Design review of an antibody Fv against a marine sediment acetyltransferase

The starting design is an antibody Fv that sits on the N-terminal strands and loops of an acetyltransferase from a marine sediment metagenome, possibly one domain of the full protein. All structures and binding outcomes here are computed, and none has been tested by experiment.

Target: MHNDVDGVKQSGHVEIESVGFLPQIGDNVKFCGFNNQKLTLIIGNNVQIEDDVRIVGGGIVTLSDNITLHNHVSILGRGDCFIGTNTWVAQYTSLDCEGGLEIGNDCCIGYNCQIWSHVCRVPYLENMRFHGRAKTVLKDRVWLQGGLITINPGVIIGEDCVIFSQSVVNHNTLPKKVYGGIPAKLIEKFDSPYNE

Starting design: VH: QVQLVQSGAEVKKPGSSVKVSCRASGGTLRNYPISWVRQAPGQGLEWMGGILPILGTTHYAQKFQGRVTITADASTSTAYMELSSLRSEDTAVYYCARMRYFISRSSKSLVSAIQYWGQGTLVTVSS VL: AIRMTQSPSSVSASVGDRVTITCRASQSIGGGLAWYQQKPGKAPKLLIYSASILHSGVPSRFSGSGSGTDFTLTISSLQPEDFATYYCQQGFTTPTTFGPGTKVDIK

Backbone model:
Amino acid sequence: MHNDVDGVKQSGHVEIESVGFLPQIGDNVKFCGFNNQKLTLIIGNNVQIEDDVRIVGGGIVTLSDNITLHNHVSILGRGDCFIGTNTWVAQYTSLDCEGGLEIGNDCCIGYNCQIWSHVCRVPYLENMRFHGRAKTVLKDRVWLQGGLITINPGVIIGEDCVIFSQSVVNHNTLPKKVYGGIPAKLIEKFDSPYNE
Amino acid sequence: QVQLVQSGAEVKKPGSSVKVSCRASGGTLRNYPISWVRQAPGQGLEWMGGILPILGTTHYAQKFQGRVTITADASTSTAYMELSSLRSEDTAVYYCARMRYFISRSSKSLVSAIQYWGQGTLVTVSS
Amino acid sequence: AIRMTQSPSSVSASVGDRVTITCRASQSIGGGLAWYQQKPGKAPKLLIYSASILHSGVPSRFSGSGSGTDFTLTISSLQPEDFATYYCQQGFTTPTTFGPGTKVDIK
Repeated sequence: MHNDVDGVKQSGHVEIESVGFLPQIGDNVKFCGFNNQKLTLIIGNNVQIEDDVRIVGGGIVTLSDNITLHNHVSILGRGDCFIGTNTWVAQYTSLDCEGGLEIGNDCCIGYNCQIWSHVCRVPYLENMRFHGRAKTVLKDRVWLQGGLITINPGVIIGEDCVIFSQSVVNHNTLPKKVYGGIPAKLIEKFDSPYNE
Repeated sequence: QVQLVQSGAEVKKPGSSVKVSCRASGGTLRNYPISWVRQAPGQGLEWMGGILPILGTTHYAQKFQGRVTITADASTSTAYMELSSLRSEDTAVYYCARMRYFISRSSKSLVSAIQYWGQGTLVTVSS
Repeated sequence: AIRMTQSPSSVSASVGDRVTITCRASQSIGGGLAWYQQKPGKAPKLLIYSASILHSGVPSRFSGSGSGTDFTLTISSLQPEDFATYYCQQGFTTPTTFGPGTKVDIK
């Protein structure tokens, strides 16, 4: 909830650091520290943050040079988030950094993806234990093609990988490969388009 | 409480280079930018460039592009500004500065101000 | 680069006077303006940021106003320690740029 006529809401303990060409910020953008925790937002050159983007956290969120966060992207969680240079995050994608999240350079993140770094515990299920927090890593030049892709907590996606639309990635990938499906499997018939 | 302590005054010949240091006390340099601003005798203030150490990102004013190099060493909490091909008009007091950034409600953008300044380093360029 | 101008270039005033300094940007900077005080031989000192927000520890006789291209620093009742040079700074775009300064002298 906000009453800011400038279209950017900043609440809680938010600290912002930058240099160079300052970001362009759209309407209804929110930066917020969760409860009494401090959100530190580090912003590189020529960053674009479109309408309705929300960054709500308690760690260090780093947006490197030439990042675009398209409308309705969210970065949520109390851990750290790093997004590398020239990476593009398409509309409605949710980035969970509760367990830590690192996205490399030159990535293309598709529409309405879910990139997880934690799961909720379910304490009433005896002998079941969901993984709590685990850092998720997308290496350089990863392409989450199209959209509707889920990356499970703790997954490492190797450099130059393509993940097909509507896939669920529940394990690490080899670099320079194409994966798809539920759960995602290597598709040996195709090489990554980044690879020549 | 945060102090920026700069290296001492220097006298240089035209065509040479100078490297001014700026040590931050009471904190780490890694997470916040350091800028350099100069002031020629009897003149106003001129921003030269800055560095964001955690990213290694630098930005230089067009006027100084190609002559200025700004670096940082997180282990010693020290930033450096090196200006090459010195001319007499480069005679100035050189300040390091800690930039702070704010969301401006009226401009819908990130805006800056300088909260902390070093004591200044006089660089005199003469033959 | 956004050019900043200040008016007047100097002013002679007495203790107790109201002093007004203006700053103009060559294009809109919204509220992205700061004011600094500098005494001879010293580094500048931040007075006001975001056009109108008083920096911690700065006396309430200092105030700032304006948005867009036209900004004003006001000292409501000049004190002996206020004789200095005052600079405005736009922090809206990079490179950040400063006004040429306004010297406030004893009449």

Numbering runs sequentially along each chain, without an antibody scheme. Binder residues are marked VH or VL, and unmarked residues are the target's.

In CDR-H3, VH Tyr101, VH Ile103 and VH Leu110 gather around Ile16, while VH Arg98 forms salt bridges with Glu15 and Glu17, VH Arg105 with Asp4, and VH Lys108 with Asp27. CDR-H2 covers Ile42 with VH Leu52, VH Ile54 and VH Leu55. From CDR-L3, VL Thr94 hydrogen-bonds to the Gly20 backbone. Each mutant is compared with the parent sequence, meaning the best design so far.

Mutant 1. VH I54W, VH T58N and VH Y101H are predicted to impair binding severely, and are dropped. The model cannot place this mutant reliably. In the parent sequence, VH Ile54 rests on Ile42 and VH Thr58 only grazes Asn45, while VH Tyr101 lies along Ile16, Glu17, Ser18 and Leu22 and hydrogen-bonds to the Ser18 backbone. Histidine may be too short for that role, or tryptophan too bulky beside Ile42.

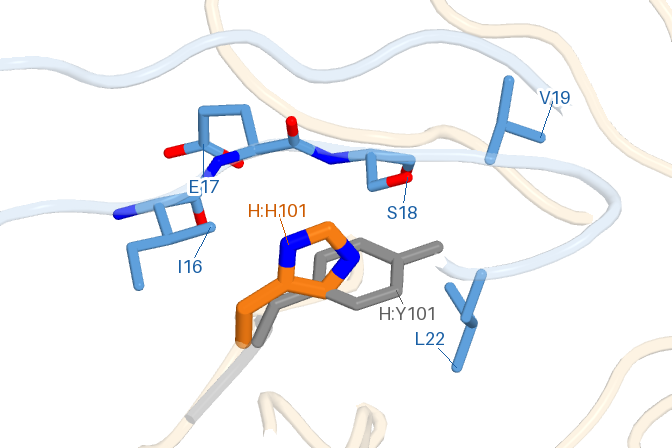
VH Y101H, laid onto the parent's pose, near Ile16, Glu17, Ser18 and Leu22, with the old side chain gray, the new one orange and target residues blue. Only one of the repeated predictions is pictured each time, with dashes for its possible hydrogen bonds; the text goes by what most predictions agree on, which may be fewer bonds.

Mutant 2. With VH L55R, VH H59N and VL F92T, the Fv is far less likely to bind, by the model, so the parent sequence stays. No dependable pose emerges. VH Leu55 had touched Ile42, Thr62 and Ser64, and VH His59 had met Gly20 and Phe21, while VL Phe92 merely brushed Leu22. A charge on the Ile42 patch, or the loss of the ring beside Phe21, could be responsible.

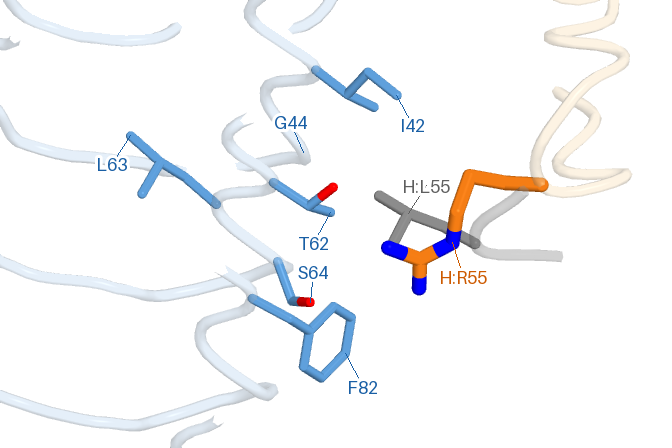
VH L55R beside Ile42, Thr62 and Ser64.

Mutant 3. VH Y32R and VH L110I are expected to enhance affinity, and both enter the parent sequence. In CDR-H1, VH Tyr32 hardly reached Glu17, but arginine forms salt bridges with both Glu15 and Glu17, although VH Arg98 gives up its bridge to Glu15. VH Ile110 keeps Ile16 and Pro23 and trades Leu22 for Ile25. The charge pairing is the more obvious gain, but neither edit is tested alone.

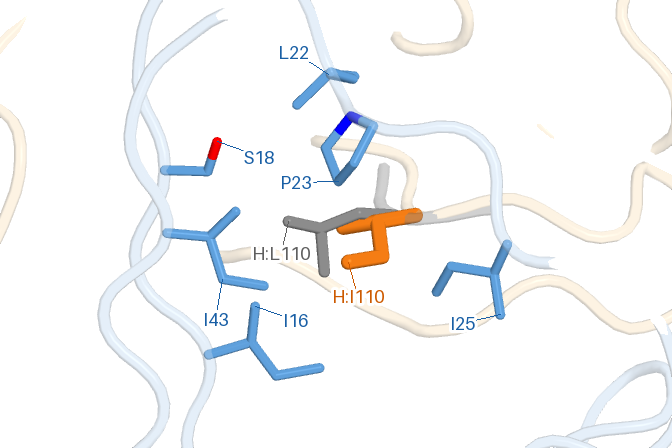
VH L110I among Ile16, Leu22, Pro23 and Ile25.

Mutant 4. Combining VH I54R with VL T94Y is predicted to impair binding, and the pair is not kept. The pose shifts. VH Arg54 stays on Ile42 and forms a salt bridge with Glu17, while VH Arg32 loses its own. VL Tyr94 leaves Gly20 for Phe21, and VH Tyr101 loses its hydrogen bond to Ser18. The cost may lie in this rearrangement more than in either side chain.

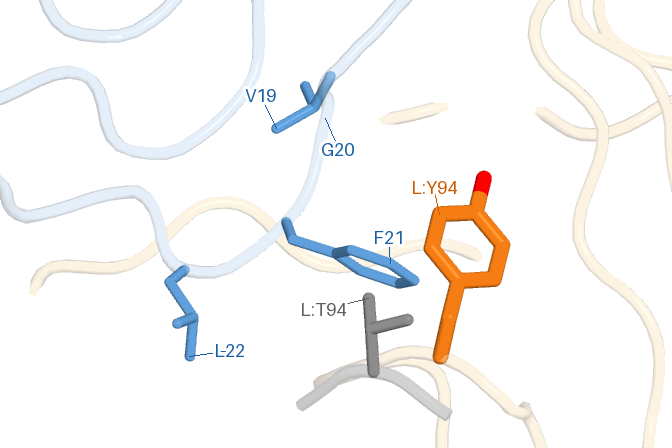
VL T94Y beside Val19, Gly20, Phe21 and Leu22.

Mutant 5. VH L52H and VH S106G are expected to reduce affinity sharply, leaving the parent sequence unchanged. The modelled placement is too uncertain to yield contacts. VH Leu52 had sat against Val19, whereas VH Ser106 only skimmed Asp6. A polar ring may suit Val19 poorly, and glycine may loosen CDR-H3.

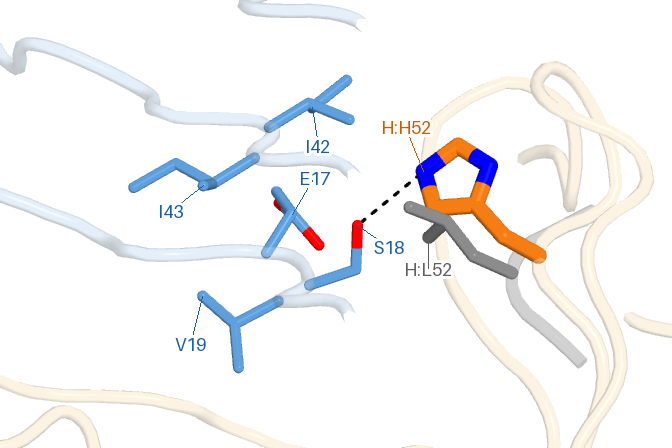
VH L52H near Glu17, Ser18, Val19 and Ile42.

Mutant 6. For VH R32S with VH I110G, the model makes binding much less likely, and both are discarded. It finds no convincing pose. Serine cannot supply the salt bridges to Glu15 and Glu17, and glycine has no side chain to set against Ile16, Pro23 and Ile25. Either loss could explain the result.

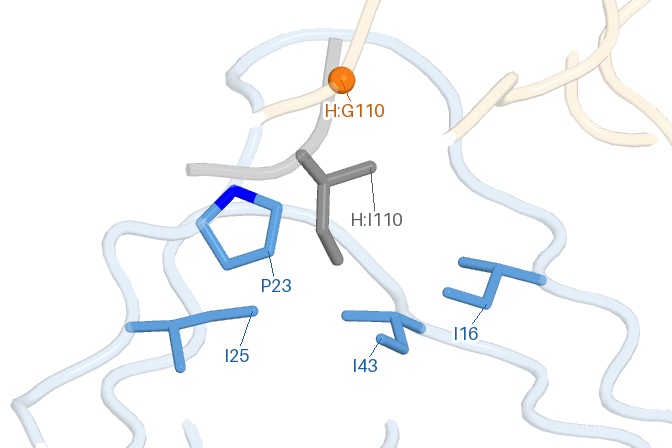
VH I110G, laid onto the parent's pose, near Ile16, Pro23 and Ile25.

Mutant 7. VH I54R, VH I103Y and VH K108R are predicted to improve binding, and all are carried forward. VH Tyr103 leaves Val5, Val8, Gln10 and Ile16 to lie against Ile25, Val29 and Phe31, hydrogen-bonding to the Val29 backbone. VH Arg108 keeps the Asp27 salt bridge and adds contact with Gly26. VH Arg54 touches Ile42 without bridging to Glu17, and VH Leu52 spreads onto Glu17, Ser18 and Ile42. A closer fit along this surface plausibly outweighs VH Arg32 again losing its bridge to Glu17.

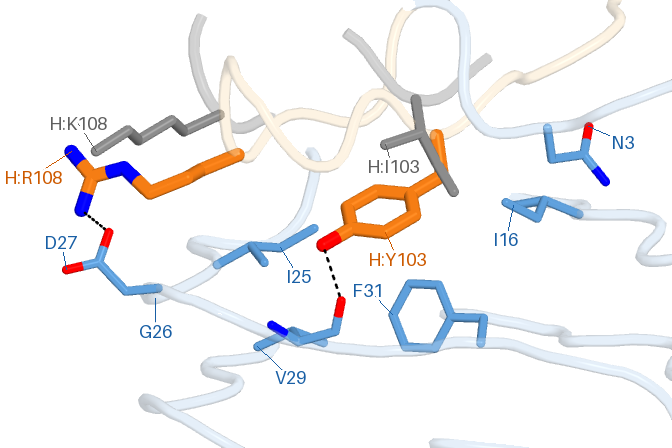
VH I103Y and VH K108R near Ile25, Gly26, Asp27, Val29 and Phe31.

Mutant 8. With VH P33A and VL T94Y, the Fv is more likely to bind, by the model, and this becomes the parent sequence. Where proline only leaned on Glu17, VH Ala33 hydrogen-bonds to it through the backbone, probably using the amide hydrogen that proline lacks. VH Arg32 regains its Glu17 bridge, though VH Tyr103 loses its bond to Val29. VL Tyr94 gives up threonine's hydrogen bond but covers Val19, Gly20 and Leu22. It met Phe21 in mutant 4, so its fit seems to depend on the surrounding design.

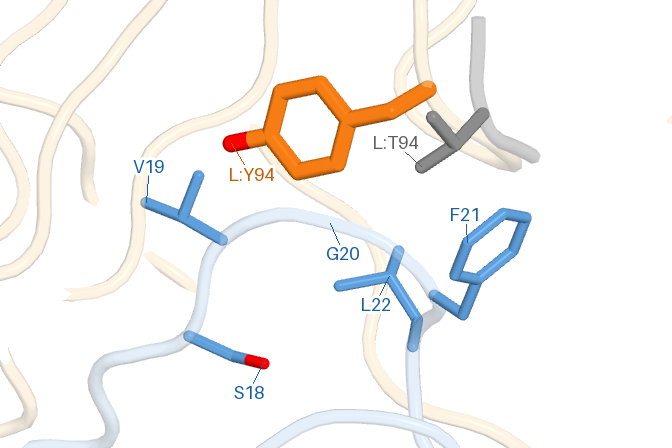
VL T94Y near Val19, Gly20 and Leu22.

Mutant 9. VH R105S and VL G30K leave predicted binding essentially unchanged and are not adopted. VH Arg105 by now only brushes Asp6, and serine only brushes Val29. VL position 30, in CDR-L1, makes no lasting contact with either residue in place. Both sites appear peripheral.

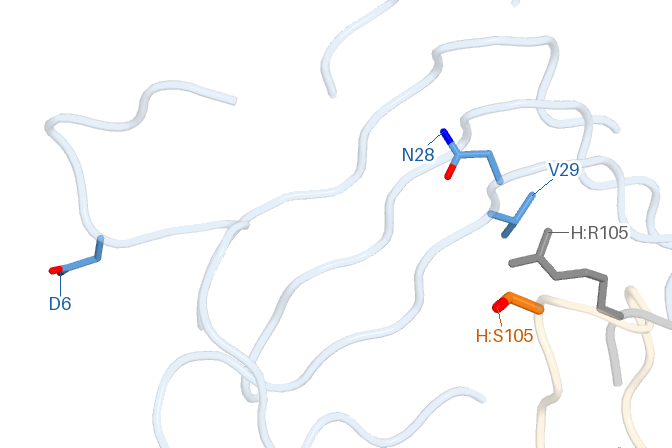
VH R105S near Asp6 and Val29.

Mutant 10. A large drop in affinity is expected from VH N31I and VL T96P, so the parent sequence stands. VH Ile31 touches Ile42 just as asparagine did, and VL position 96 stays off the target. Elsewhere, VH Ser109 loses a hydrogen bond to the Pro23 backbone and VH Arg54 leaves Ile60. These changes hardly explain so large an effect, though proline might distort CDR-L3.

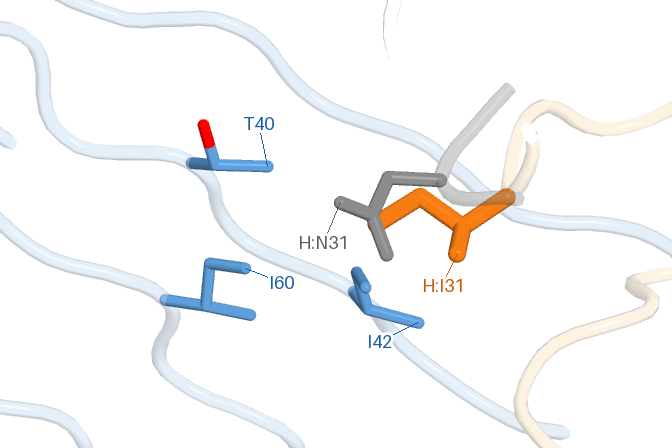
VH N31I beside Thr40, Ile42 and Ile60.

Mutant 11. VH N31I, VH R105S and VL T96P are predicted to impair binding heavily and are set aside. VH Ile31 still meets Ile42, VH Ser105 grazes Asp6 and Val29, and VL Pro96 has no stable contact. The bond from VH Ser109 to Pro23 is lost again. Given mutants 9 and 10, the fault probably lies with VH N31I, VL T96P or both.

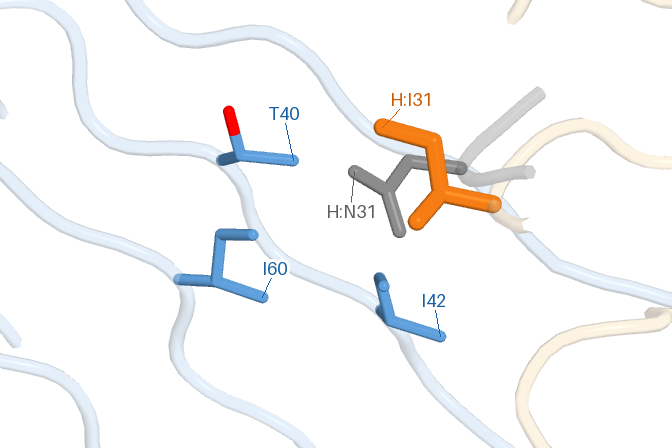
VH N31I with Thr40, Ile42 and Ile60 drawn around it.

Mutant 12. With VH G56D and VL I53S, the Fv is about as likely to bind as before, by the model, and the parent sequence is retained. Neither site, in CDR-H2 and CDR-L2 respectively, engages the target consistently before or after, which fits the lack of effect.

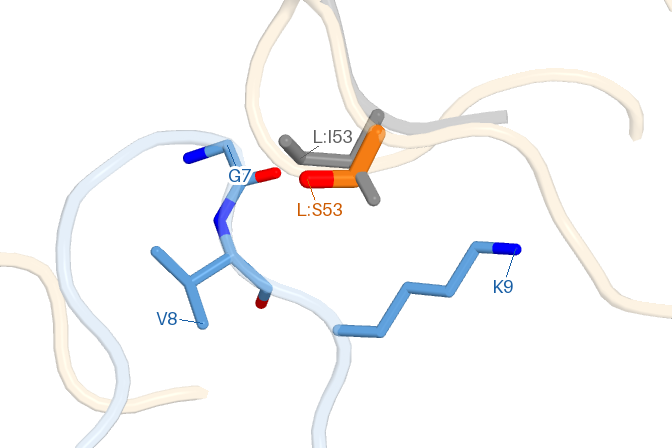
VL I53S with Gly7, Val8 and Lys9.

Mutant 13. VH S104I and VH R108V are expected to reduce affinity and go no further. VH position 104 remains off the target. VH Val108 loses arginine's salt bridge to Asp27 and its backbone hydrogen bond with Ile25, and the pose moves. Mutant 9 lost that backbone bond at no clear cost, so the missing charge is the likelier cause.

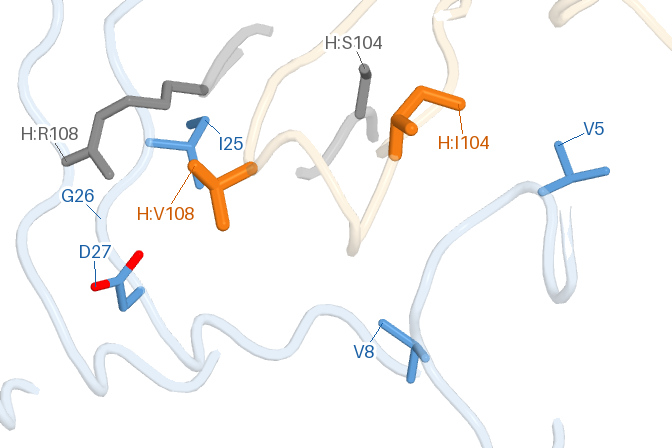
VH R108V and VH S104I near Ile25, Gly26 and Asp27.

Mutant 14. VH I51M and VH T57Y make binding far less likely, by the model, and are not retained. VH position 51 only skims Val19 either way. Threonine grazed Val19 and Asn45, whereas VH Tyr57 contacts Val19, Gly44 and Asp65 and hydrogen-bonds to Asp65. Meanwhile VH His59 loses Phe21 and VH Ile110 loses Leu22. The added bulk may unsettle these neighbours, but the contacts do not account for the size of the drop.

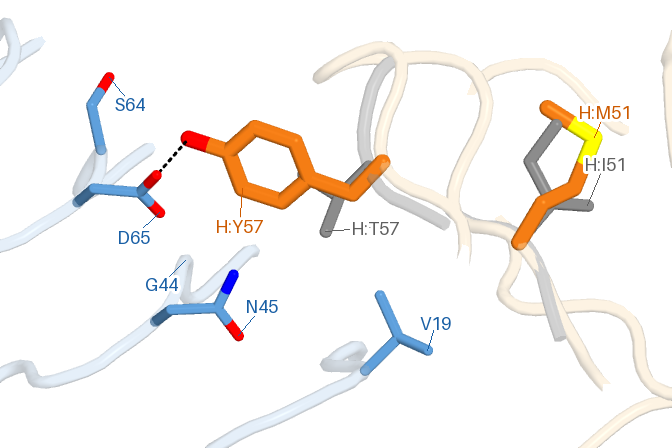
VH T57Y and VH I51M near Val19, Gly44, Asn45 and Asp65.

Mutant 15. VH L55I and the framework edit VL Y49L are predicted to impair binding, so the parent sequence holds. VH Ile55 touches Ser64 instead of Ile42, and VL position 49 has no regular target contact. The hydrogen bonds from VH Arg108 to Ile25 and VH Ser109 to Pro23 disappear, though VH Thr57 gains one to Asp65. Leucine's shape may reach Ile42 better, but an indirect framework effect is also possible.

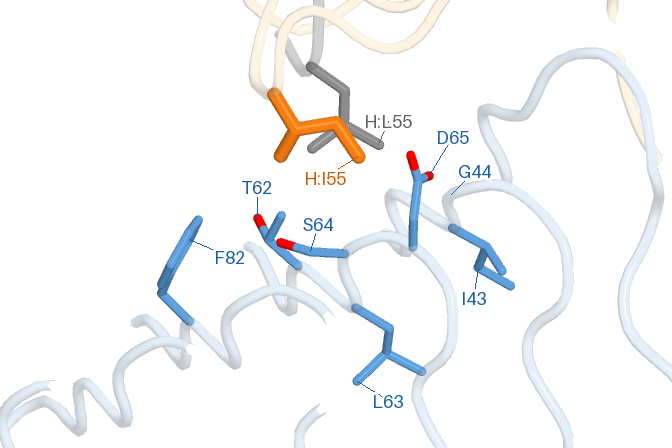
VH L55I near Thr62, Ser64 and Asp65.

Mutant 16. Affinity is expected to fall steeply with VH L52F, VH R100Y and VH R108Q, and none is kept. The model settles on no trustworthy pose. VH Leu52 had fitted among Glu17, Ser18, Val19 and Ile42, where a rigid ring may not, and glutamine cannot form the salt bridge to Asp27. VH Arg100 had no persistent contact.

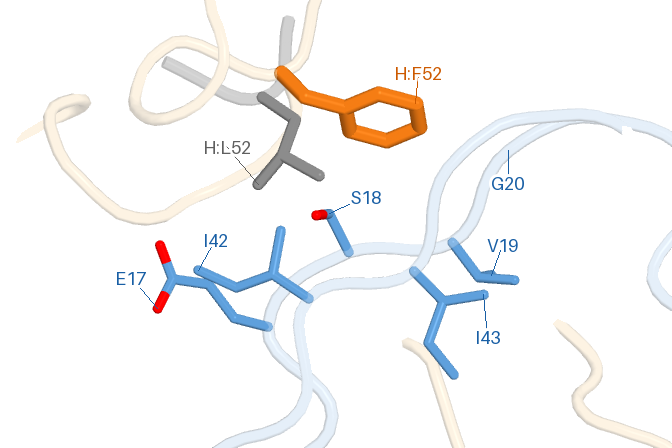
VH L52F among Glu17, Ser18, Val19 and Ile42.

The best design overall is mutant 8, which has a confidently modelled interface and is predicted to bind far better than the start. It carries Y32R, P33A, I54R, I103Y, K108R and L110I in VH, and T94Y in VL.

Final design: VH: QVQLVQSGAEVKKPGSSVKVSCRASGGTLRNRAISWVRQAPGQGLEWMGGILPRLGTTHYAQKFQGRVTITADASTSTAYMELSSLRSEDTAVYYCARMRYFYSRSSRSIVSAIQYWGQGTLVTVSS VL: AIRMTQSPSSVSASVGDRVTITCRASQSIGGGLAWYQQKPGKAPKLLIYSASILHSGVPSRFSGSGSGTDFTLTISSLQPEDFATYYCQQGFTYPTTFGPGTKVDIK

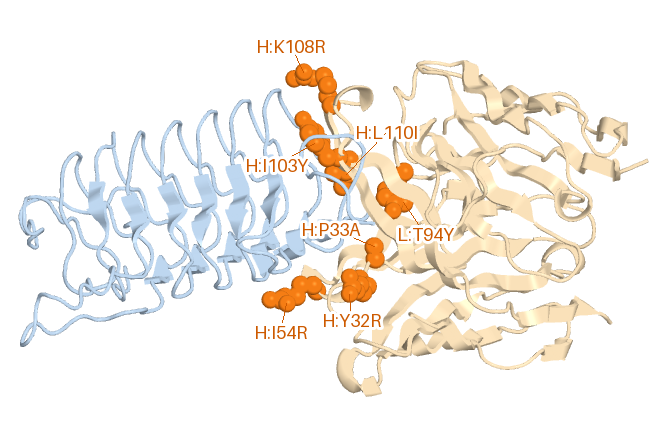
The whole final complex, with the target pale blue, the binder pale orange and side chains that differ from the start as orange spheres.

Although no edit was tested alone, the predictions favor positive charge facing this target's acidic residues: arginine at VH 32 for Glu15 and Glu17, despite nearby Lys38, and at VH 108 for Asp27. On the nonpolar surface they favor leucine at VH 52 and VH 55 around Ile42, arginine's long chain at VH 54 across Ile42 and Ile60, and isoleucine at VH 110 against Ile16, Leu22 and Pro23. Rings suit VH 59 beside Phe21, VH 103 beside Ile25 and, in this pose, VL 94 over Val19, Gly20 and Leu22. The favored design also hydrogen-bonds to the target's backbone, from VH Tyr101 to Ser18, VH Tyr103 to Gly26, VH Arg108 to Ile25 and VH Ser109 to Pro23, while alanine at VH 33 offers its own backbone to Glu17.

The predictions argue against removing the charge at VH 32 or VH 108, putting rings at VH 52, replacing VH Leu55 or VH Tyr101, and stripping the side chain from VH 110. They also disfavor VH N31I with VL T96P, and VH I51M with VH T57Y, even though that tyrosine adds contacts.